Target, a bacterial HTH hxlR-type domain-containing protein: MRWEELDQQPCSLARTLAVIGDRWTLLVLRECFLGVRRFEMFEQRLGITRHILTDRLKKLVHHDVLYKSPYQEKPVREEYRLTEKGLDLHPVILSLVRWGDTYMADERGAPVVHIHKSCGEVMHPVTVCSECGEPIGARDVRVQTGDAWANQAGQDPLPNANPAD

Starting binder, a nanobody: EVQLVESGGGLVQPGGSLRLSCAASGRIDDDIPFGWFRQAPGQEREFVALIAGLFGFRDYSDSAKGRFTISRDNAKNTVYLQMNSLKPEDTGVYFCAAEWTLYSGYDYWGQGTQVTVSS

Backbone model:
């Protein structure tokens, strides 16, 4: 399966990876959340080639994760800004950073500290259940086929691994 | 609500220098981007300089590179634009702007300070 064909899969993760599923795209997004918005600033901070950076920014704009915003008309100068759709990726980026800070940081600690604006404390993301608010880990979630998919013959996003006896 | 107040404008001869100040009414955190923009009569507002975010990355328009320096002093809640080697084309009203709400674009602007470069 080609990388470009992931957005045609019935799996939501595969569709997401078609947009953000490479290291340069994720690093560009991280820079956006840290305030970088100019092409030259991305290039300098990431050490990415211009060709790769151009491609990743075009992809993020095409998928409405970023938009180009002019801040000068003569000559035209543009910057890349996050859409509301793009802002919704912030918790995903924070979770990746949390994992990296937990398992890969050296004795200097986390390179970037996140502060919750309303309580003023240093924070990290916590995943909770949308229905009861309890923290959840991998052992707290089970899966089943969605109703619309269960009613479609011959297409099941989750293979049946444990048939009932 | 944040207020931005520019000062330091004036009349200067070509080749001279001016230092603009932008005083913020609230605390300047490291992640707040600040920019300087200018507008000559009958022209659209144009970018001059930016000091961005957590890393203090600085950027300049082509006309400002090598002549202007943006800086900030968070203890004084102030952003500066040092302008050297001024030219008549630098004449205009200079505005300080801040992206106080991150990801919202420049949402706070000063009223501007006049810079006039003429012999």
């Amino acid at each position: 399966m080609r990388w470009e064909e992931l957005d045609q899969q019935p799996c939501s993760l595969a569709r997401t990876l078609a947009v953000i599923g490479d290291r340069w795209t994720l690093l560009v997004l991280r820079e956006c959340f840290l305030g970088v918005r100019r092409f030259e600033m991305f290039e300098q901070r990431l050490g990415i080639t211009r060709h790769i950076l151009t491609d990743r920014l075009k992809k993020l704009v095409h998928h409405d994760v970023l938009y180009k915003s002019p801040y000068q008309e003569k000559p035209v100068r543009e910057e890349y800004r996050l859409t509301e759709k793009g802002l919704d990726l912030h918790p995903v980026i924070l979770s990746l950073v949390r994992w990296g800070d937990t398992y890969m940081a050296d004795e200097r600690g986390a390179p970037v500290v996140h502060i919750h604006k309303s309580c003023g404390e240093v924070m990290h993301p916590v995943t909770v259940c949308s229905e009861c608010g309890e923290p959840i880990g991998a052992r707290d979630v089970r899966v089943q086929t969605g109703d619309a998919w269960a009613n479609q013959a011959g297409q099941d996003p989750l293979p049946n691994a444990n048939p009932a006896d | 609500e944040v207020q931005l107040v520019e000062s330091g404008g004036g009349l200067v001869q070509p080749g001279g220098s001016l230092r603009l100040s932008c005083a913020a009414s609230g605390r300047i955190d490291d992640d707040i981007p600040f920019g300087w923009f200018r507008q000559a009569p009958g022209q659209e507002r144009e970018f001059v300089a930016l000091i961005a975010g957590l890393f203090g990355f600085r950027d300049y328009s082509d006309s400002a590179k090598g002549r202007f320096t943006i800086s900030r002093d968070n203890a004084k809640n102030t952003v500066y634009l040092q302008m050297n080697s001024l030219k008549p084309e630098d004449t205009g009203v200079y505005f300080c702007a801040a992206e106080w709400t991150l990801y919202s674009g420049y949402d706070y602007w000063g009223q501007g300070t006049q810079v006039t470069v003429s012999s």

The target site combines a nonpolar patch (Phe33, Leu34, Gly35, Val36, Met41, Leu87) with basic residues (Arg37, Arg38, Arg45, Arg81, Lys117) and a strand carrying Tyr71 and Gln72. Numbering is sequential along each chain, with no antibody scheme.

Each mutant is built from and compared with the reference, the best design so far. Every structure and outcome here is a model's computed view of the interface, with no laboratory measurement behind it.

## Mutant 1

Do isoleucines in place of Ala52, Phe55 and Thr101, with threonine in place of Arg58, help, hurt or make no difference?

Prediction: They help greatly, and this becomes the reference. In CDR2, Ile52 reaches target Gly35, where alanine had no lasting contact, and Ile55 trades target Leu34 for Val36 while keeping Arg45. Binder Asp62 gains hydrogen bonding to target Gln72, while positions 58 and 101 still lack stable contacts. Branched nonpolar side chains may suit the surface around Gly35, though no mutation is isolated.

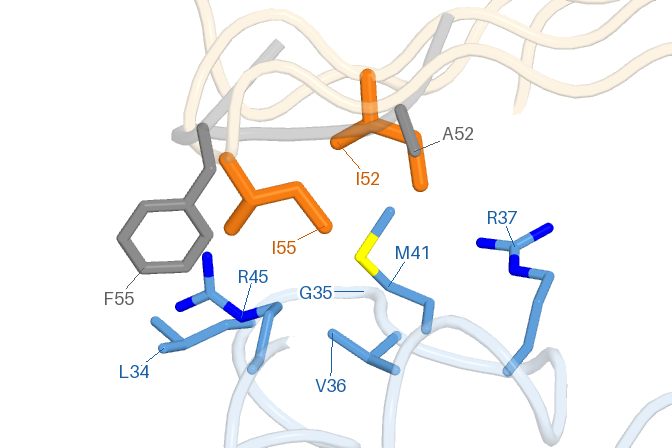
Isoleucines in place of Phe55 and Ala52 near target Leu34, Gly35, Val36 and Arg45, with old side chains gray, new ones orange and target residues blue. The close-ups each come from a single predicted structure, whose polar contacts are dashed; the text counts only contacts that most of the models share.

## Mutant 2

How does tyrosine in place of Leu50, with glutamine in place of Gly105, rank against the reference?

Prediction: Far below it. Both original residues only graze the target. Tyr50 in CDR2 now hydrogen-bonds to target Arg37, and Gln105 in CDR3 to target Tyr67, but binder Phe57 leaves target Arg38 and binder Asp62 loses some bonding to target Gln72. The added bulk may unsettle neighboring contacts.

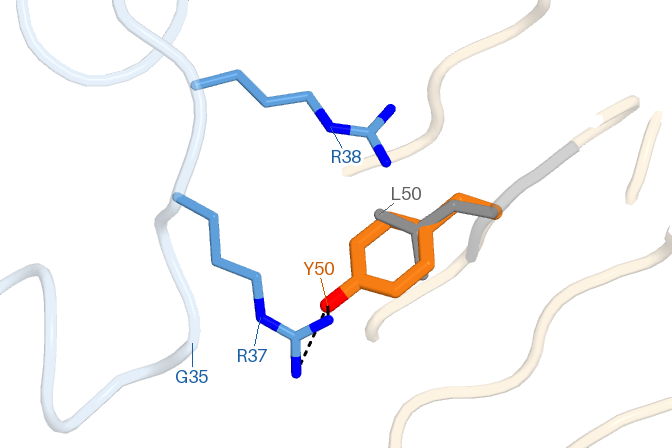
Tyrosine in place of Leu50, near target Gly35, Arg37 and Arg38.

## Mutant 3

Would skipping glycine in place of Tyr103, with lysine in place of Tyr106, mean missing a better binder?

Prediction: No, binding declines sharply, and the nanobody cannot be placed reliably. In the reference CDR3, Tyr103 lies against target Phe33, Leu82 and Leu87 and hydrogen-bonds to the Phe33 backbone, while Tyr106 only brushes target Arg37 and Arg81. Losing Tyr103's packing is a plausible but unisolated cause.

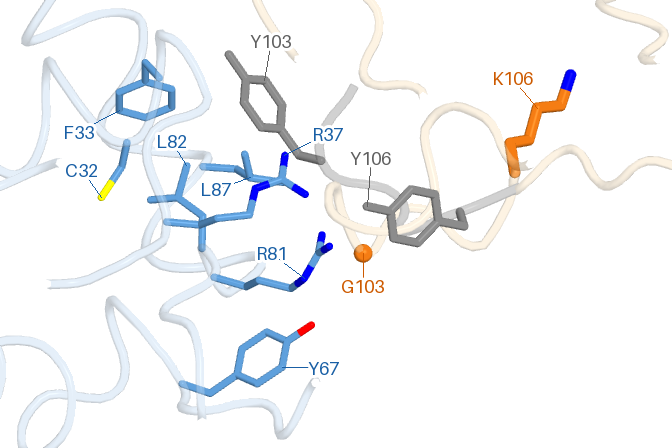
Glycine in place of Tyr103 and lysine in place of Tyr106, overlaid on the reference pose near target Phe33, Arg37 and Arg81.

## Mutant 4

What do valine in place of Leu54, serine in place of Phe57, glycine in place of Tyr103 and lysine in place of Tyr106 do to binding?

Prediction: They weaken it greatly, leaving the pose uncertain. Besides both tyrosines, the binder loses the Phe57 ring that rests on target Arg38 and Met41, perhaps giving up too much packing surface.

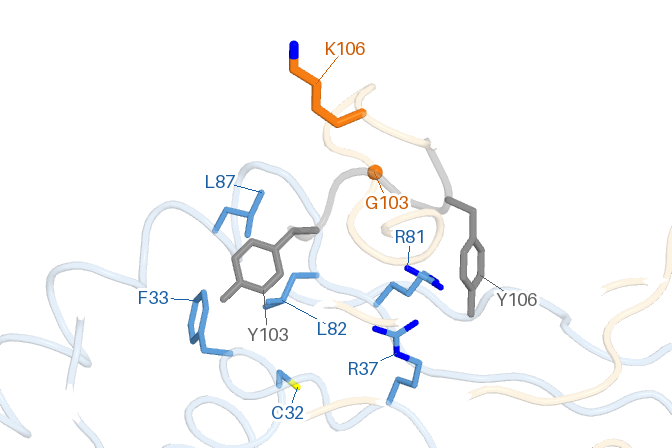
Glycine in place of Tyr103 and lysine in place of Tyr106, overlaid on the reference pose near target Phe33, Leu82 and Leu87.

## Mutant 5

Do tyrosine in place of Phe57, isoleucines in place of Leu102 and Tyr103, and leucine in place of Tyr106 help, hurt or neither?

Prediction: They hurt badly, and no dependable pose emerges. Isoleucine keeps position 103 nonpolar but lacks tyrosine's ring and hydroxyl, which may matter beside target Phe33. The other mutations could also contribute.

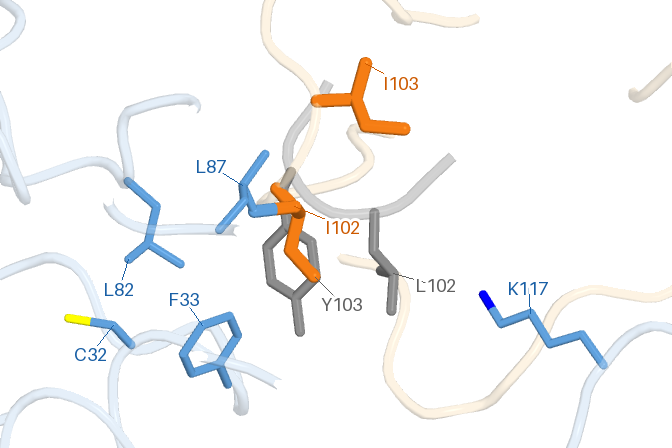
Isoleucines in place of Tyr103 and Leu102, near target Phe33, Leu87 and Lys117.

## Mutant 6

Where does the mutant with arginine in place of Leu54, leucine in place of Phe57, phenylalanine in place of Leu102 and valine in place of Tyr106 rank?

Prediction: Far below the reference, with its placement unresolved. Leu54 sits lightly against target Leu34, so arginine there may bring unwelcome charge to a basic site. Leucine may also cover target Arg38 and Met41 less well than Phe57 does.

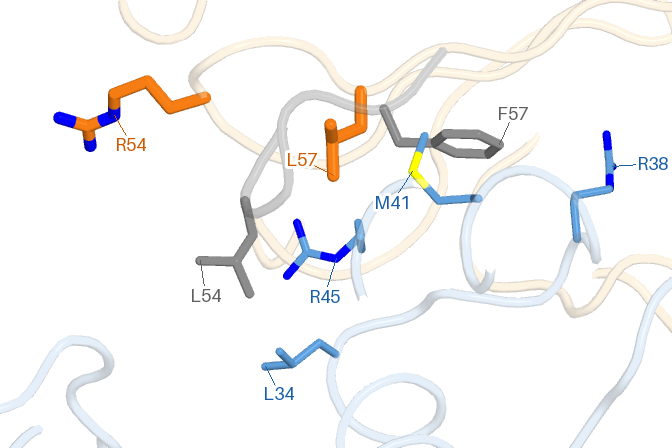
Leucine in place of Phe57 and arginine in place of Leu54, overlaid on the reference pose near target Leu34, Arg38 and Met41.

## Mutant 7

Is a better binder lost by omitting the mutant with phenylalanine in place of Leu50, methionines in place of Ile55 and Phe57, and leucine in place of Gly105?

Prediction: No, binding falls steeply, with no trustworthy pose. Flexible methionines replace side chains that meet target Val36, Arg38, Met41 and Arg45. Binder positions 50 and 105 also grow, as in mutant 2, so crowding is possible.

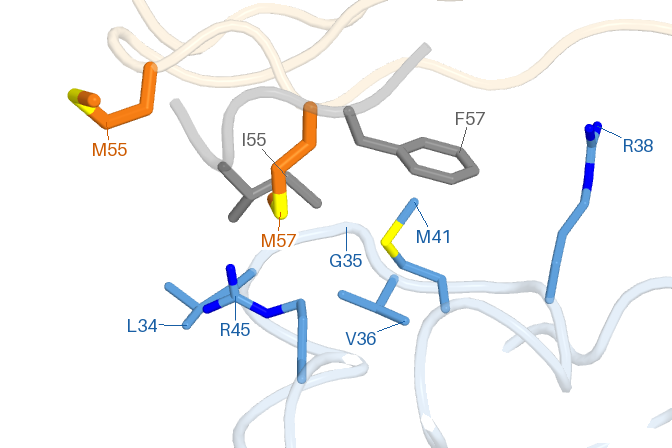
Methionines in place of Phe57 and Ile55, near target Val36, Arg38, Met41 and Arg45.

## Mutant 8

What does threonine in place of Ile55, with phenylalanine in place of Tyr106, do to binding?

Prediction: It weakens binding, and the pose shifts. Thr55 leaves target Val36 and Arg45 to hydrogen-bond with the Leu34 backbone, while position 106 stays peripheral. Binder Asp29 and Asp31 gain salt bridges to target Lys117, apparently too little to offset the losses, which include binder Asp62's bonding to target Gln72.

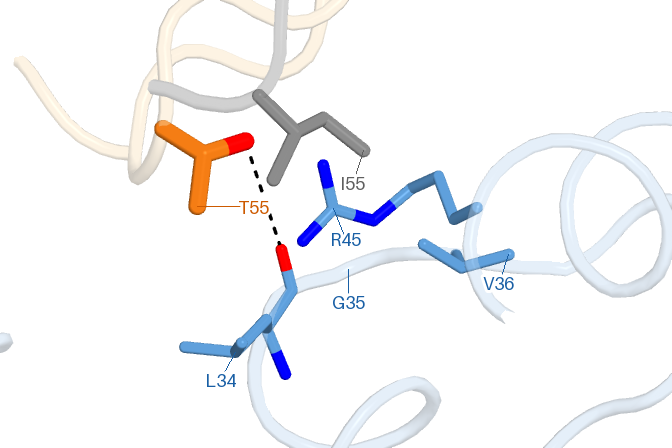
Threonine in place of Ile55, near target Leu34, Val36 and Arg45.

## Mutant 9

Are asparagine in place of Asp31, isoleucine in place of Pro33, alanine in place of Phe57 and glutamate in place of Trp100 helpful, harmful or neutral?

Prediction: Helpful, and all four carry forward. In CDR1, Ile33 settles on target Gly35, whereas proline only skimmed Arg37; Asn31 has no stable partner. Glu100 turns a faint contact with target Lys117 into a salt bridge. Ala57 keeps target Met41 but loses Arg38, perhaps making room as binder Ile52 extends to target Val36 and Met41. The gain comes despite binder Tyr103 releasing target Phe33 and Leu82.

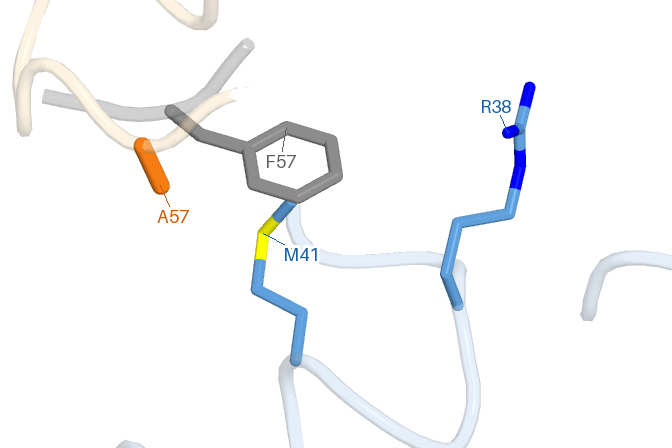
Alanine in place of Phe57, near target Arg38 and Met41.

## Mutant 10

How does the mutant with serine in place of Ile33, glutamine in place of Ile52, glycine in place of Glu100 and isoleucine in place of Tyr106 rank?

Prediction: Far below the new reference, without a credible pose. Polar residues probably cover target Gly35 less well than the isoleucines, and glycine cannot keep the salt bridge to target Lys117.

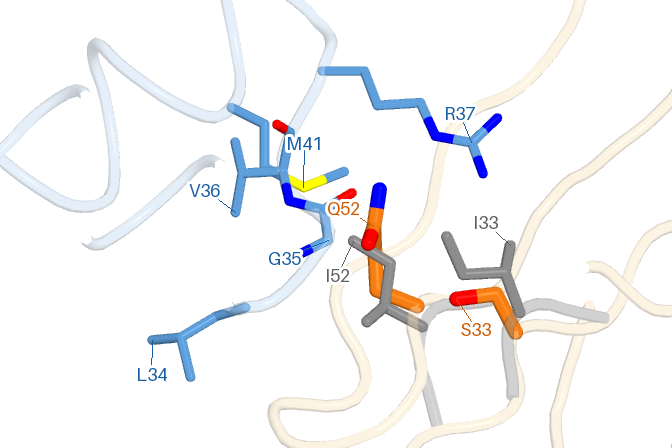
Glutamine in place of Ile52 and serine in place of Ile33, overlaid on the reference pose near target Gly35, Val36 and Met41.

## Mutant 11

Would skipping leucine in place of Gly53, with lysine in place of Tyr106, mean missing a better binder?

Prediction: Yes, it binds better and becomes the reference. Neither new residue holds a target contact, so any effect seems indirect. Binder Ile55 gains target Leu34, and backbone hydrogen bonds join binder Phe47 to target Gln72 and binder Glu100 to target Arg37, while binder Tyr103's bond to target Arg81 disappears. Lys106, also in mutants 3 and 4, is evidently tolerated here.

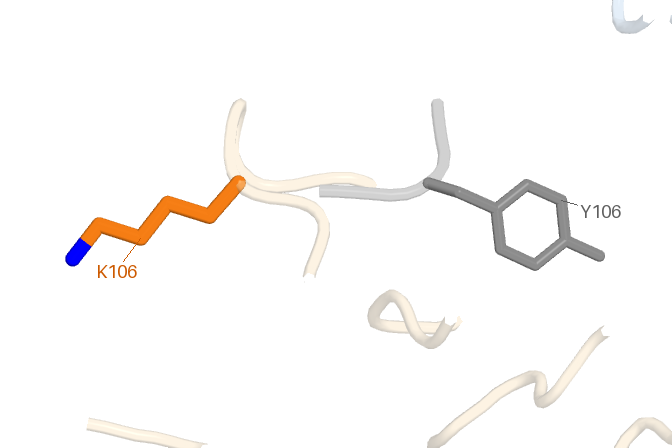
Lysine in place of Tyr106, with the old binder overlaid on the new pose and no target residue close enough to draw.

## Mutant 12

How do tryptophan in place of Leu54, asparagines in place of Ala57 and Asp59, and isoleucine in place of Tyr103 affect binding?

Prediction: They weaken it severely, and the pose is unclear. Neutral Asn59 cannot keep aspartate's salt bridge to target Arg38, and polar Asn57 may suit target Met41 less than alanine does.

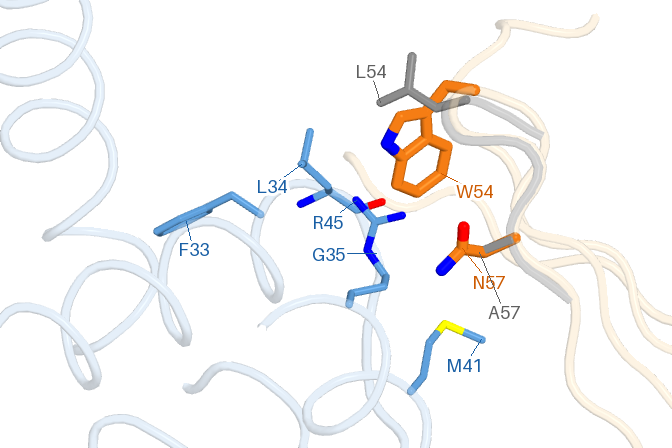
Tryptophan in place of Leu54 and asparagine in place of Ala57, overlaid on the reference pose near target Leu34 and Met41.

## Mutant 13

Do leucine in place of Ile33, valine in place of Ala57, glutamate in place of Asp59 and phenylalanine in place of Ile101 help, hurt or neither?

Prediction: They hurt greatly. In the current reference, Ile101 rests on target Leu34 and Gly35 and makes a backbone hydrogen bond to Arg37; Phe101 keeps only the packing. Leu33 moves from target Gly35 to Arg37, Glu59 touches target Arg38 without the salt bridge, and Val57 gains target Arg45 as binder Ile55 loses it. Shape seems to matter even when chemistry is conserved.

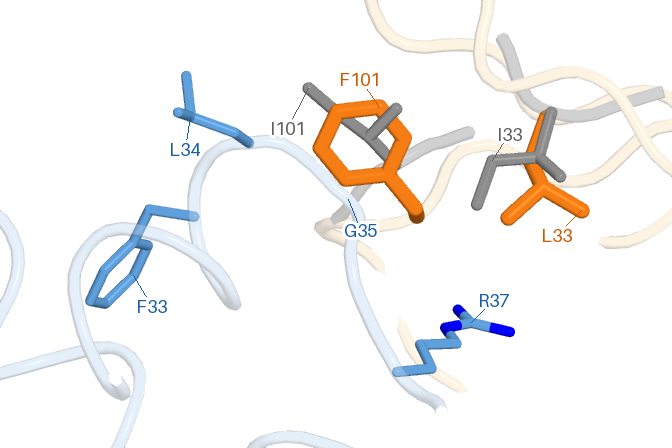
Phenylalanine in place of Ile101 and leucine in place of Ile33, near target Leu34, Gly35 and Arg37.

## Mutant 14

Where does the mutant with phenylalanines in place of Ile33 and Ile101, glycine in place of Ile52 and valine in place of Leu102 rank?

Prediction: Far below the reference, with no reliable placement. The replaced isoleucines surround target Gly35, where rings may crowd and glycine may leave a gap. Leu102, by now lying against target Phe33 and Leu87, is also shortened.

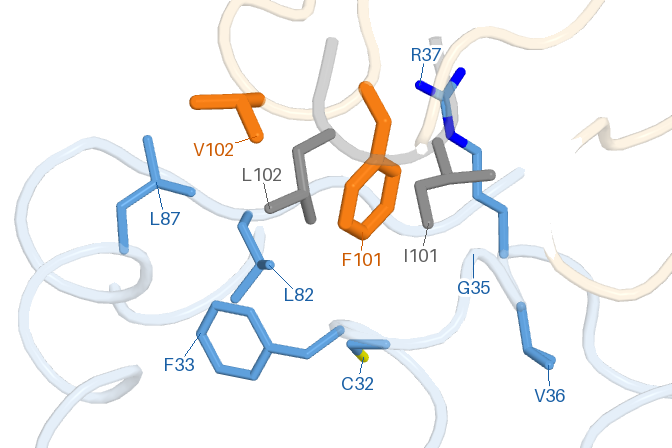
Phenylalanine in place of Ile101 and valine in place of Leu102, near target Phe33, Gly35 and Leu87.

## Mutant 15

Is a better binder lost by omitting the mutant with isoleucine in place of Leu50, glycines in place of Ile52 and Asp59, and leucine in place of Ile101?

Prediction: No, binding drops sharply and the pose is unresolved. The glycines remove side chains that cover target Gly35, Val36 and Met41 and pair with Arg38, a likely part of the loss.

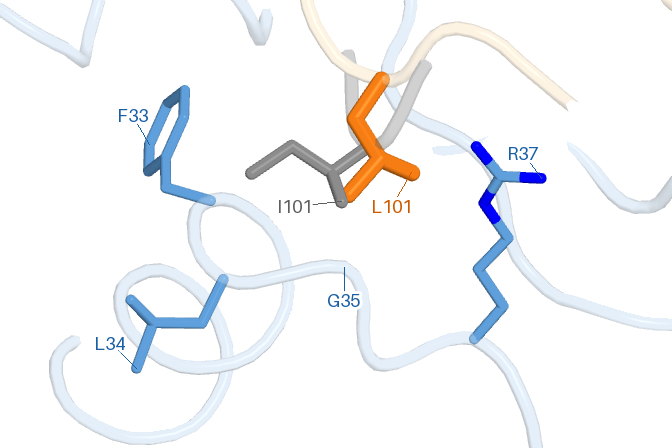
Leucine in place of Ile101, overlaid on the reference pose near target Leu34, Gly35 and Arg37.

## Mutant 16

What does valine in place of Leu102, with tryptophan in place of Tyr103, do to binding?

Prediction: Nothing notable, and the reference stays. The shorter Val102 loosens contact with target Phe33 and Leu87, while Trp103, like tyrosine, only grazes target Arg37 and Arg81. These CDR3 positions appear to have some latitude.

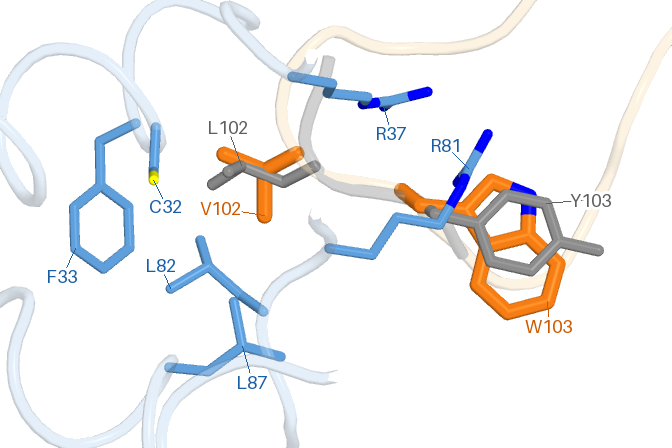
Valine in place of Leu102 and tryptophan in place of Tyr103, near target Phe33, Arg37, Arg81 and Leu87.

## What does this target want?

The best design, predicted to bind far better than the start, combines mutants 1, 9 and 11: EVQLVESGGGLVQPGGSLRLSCAASGRIDDNIIFGWFRQAPGQEREFVALIILLIGATDYSDSAKGRFTISRDNAKNTVYLQMNSLKPEDTGVYFCAAEEILYSGKDYWGQGTQVTVSS

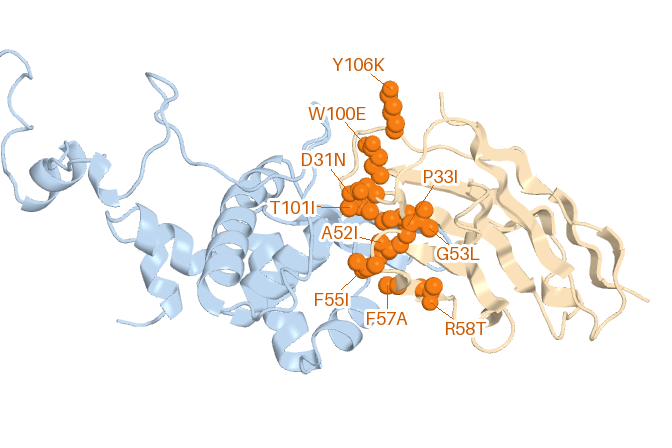
The final complex, with the target pale blue, the binder pale orange and side chains that differ from the start as orange spheres.

The predictions favor branched nonpolar side chains over target Leu34, Gly35 and Val36, supplied by binder isoleucines 33, 52, 55 and 101. Alongside them, small Ala57 meets target Met41 and aliphatic Leu102 meets target Phe33 and Leu87. The favored design also keeps acids opposite arginines, with binder Asp59 at target Arg38 and binder Glu99 at target Arg37 and Arg81. Backbone hydrogen bonds tie binder Glu100 and Ile101 to target Arg37, and framework Phe47 to target Gln72.

The predictions disfavor combinations that put polar residues, rings or glycine in the isoleucine cluster, replace Asp59, or enlarge binder positions 50 and 105. Every mutant lacking an aromatic residue at 103 also fares poorly, although that residue's final contacts are slight. Because mutations always come in groups, each single-position preference remains an inference.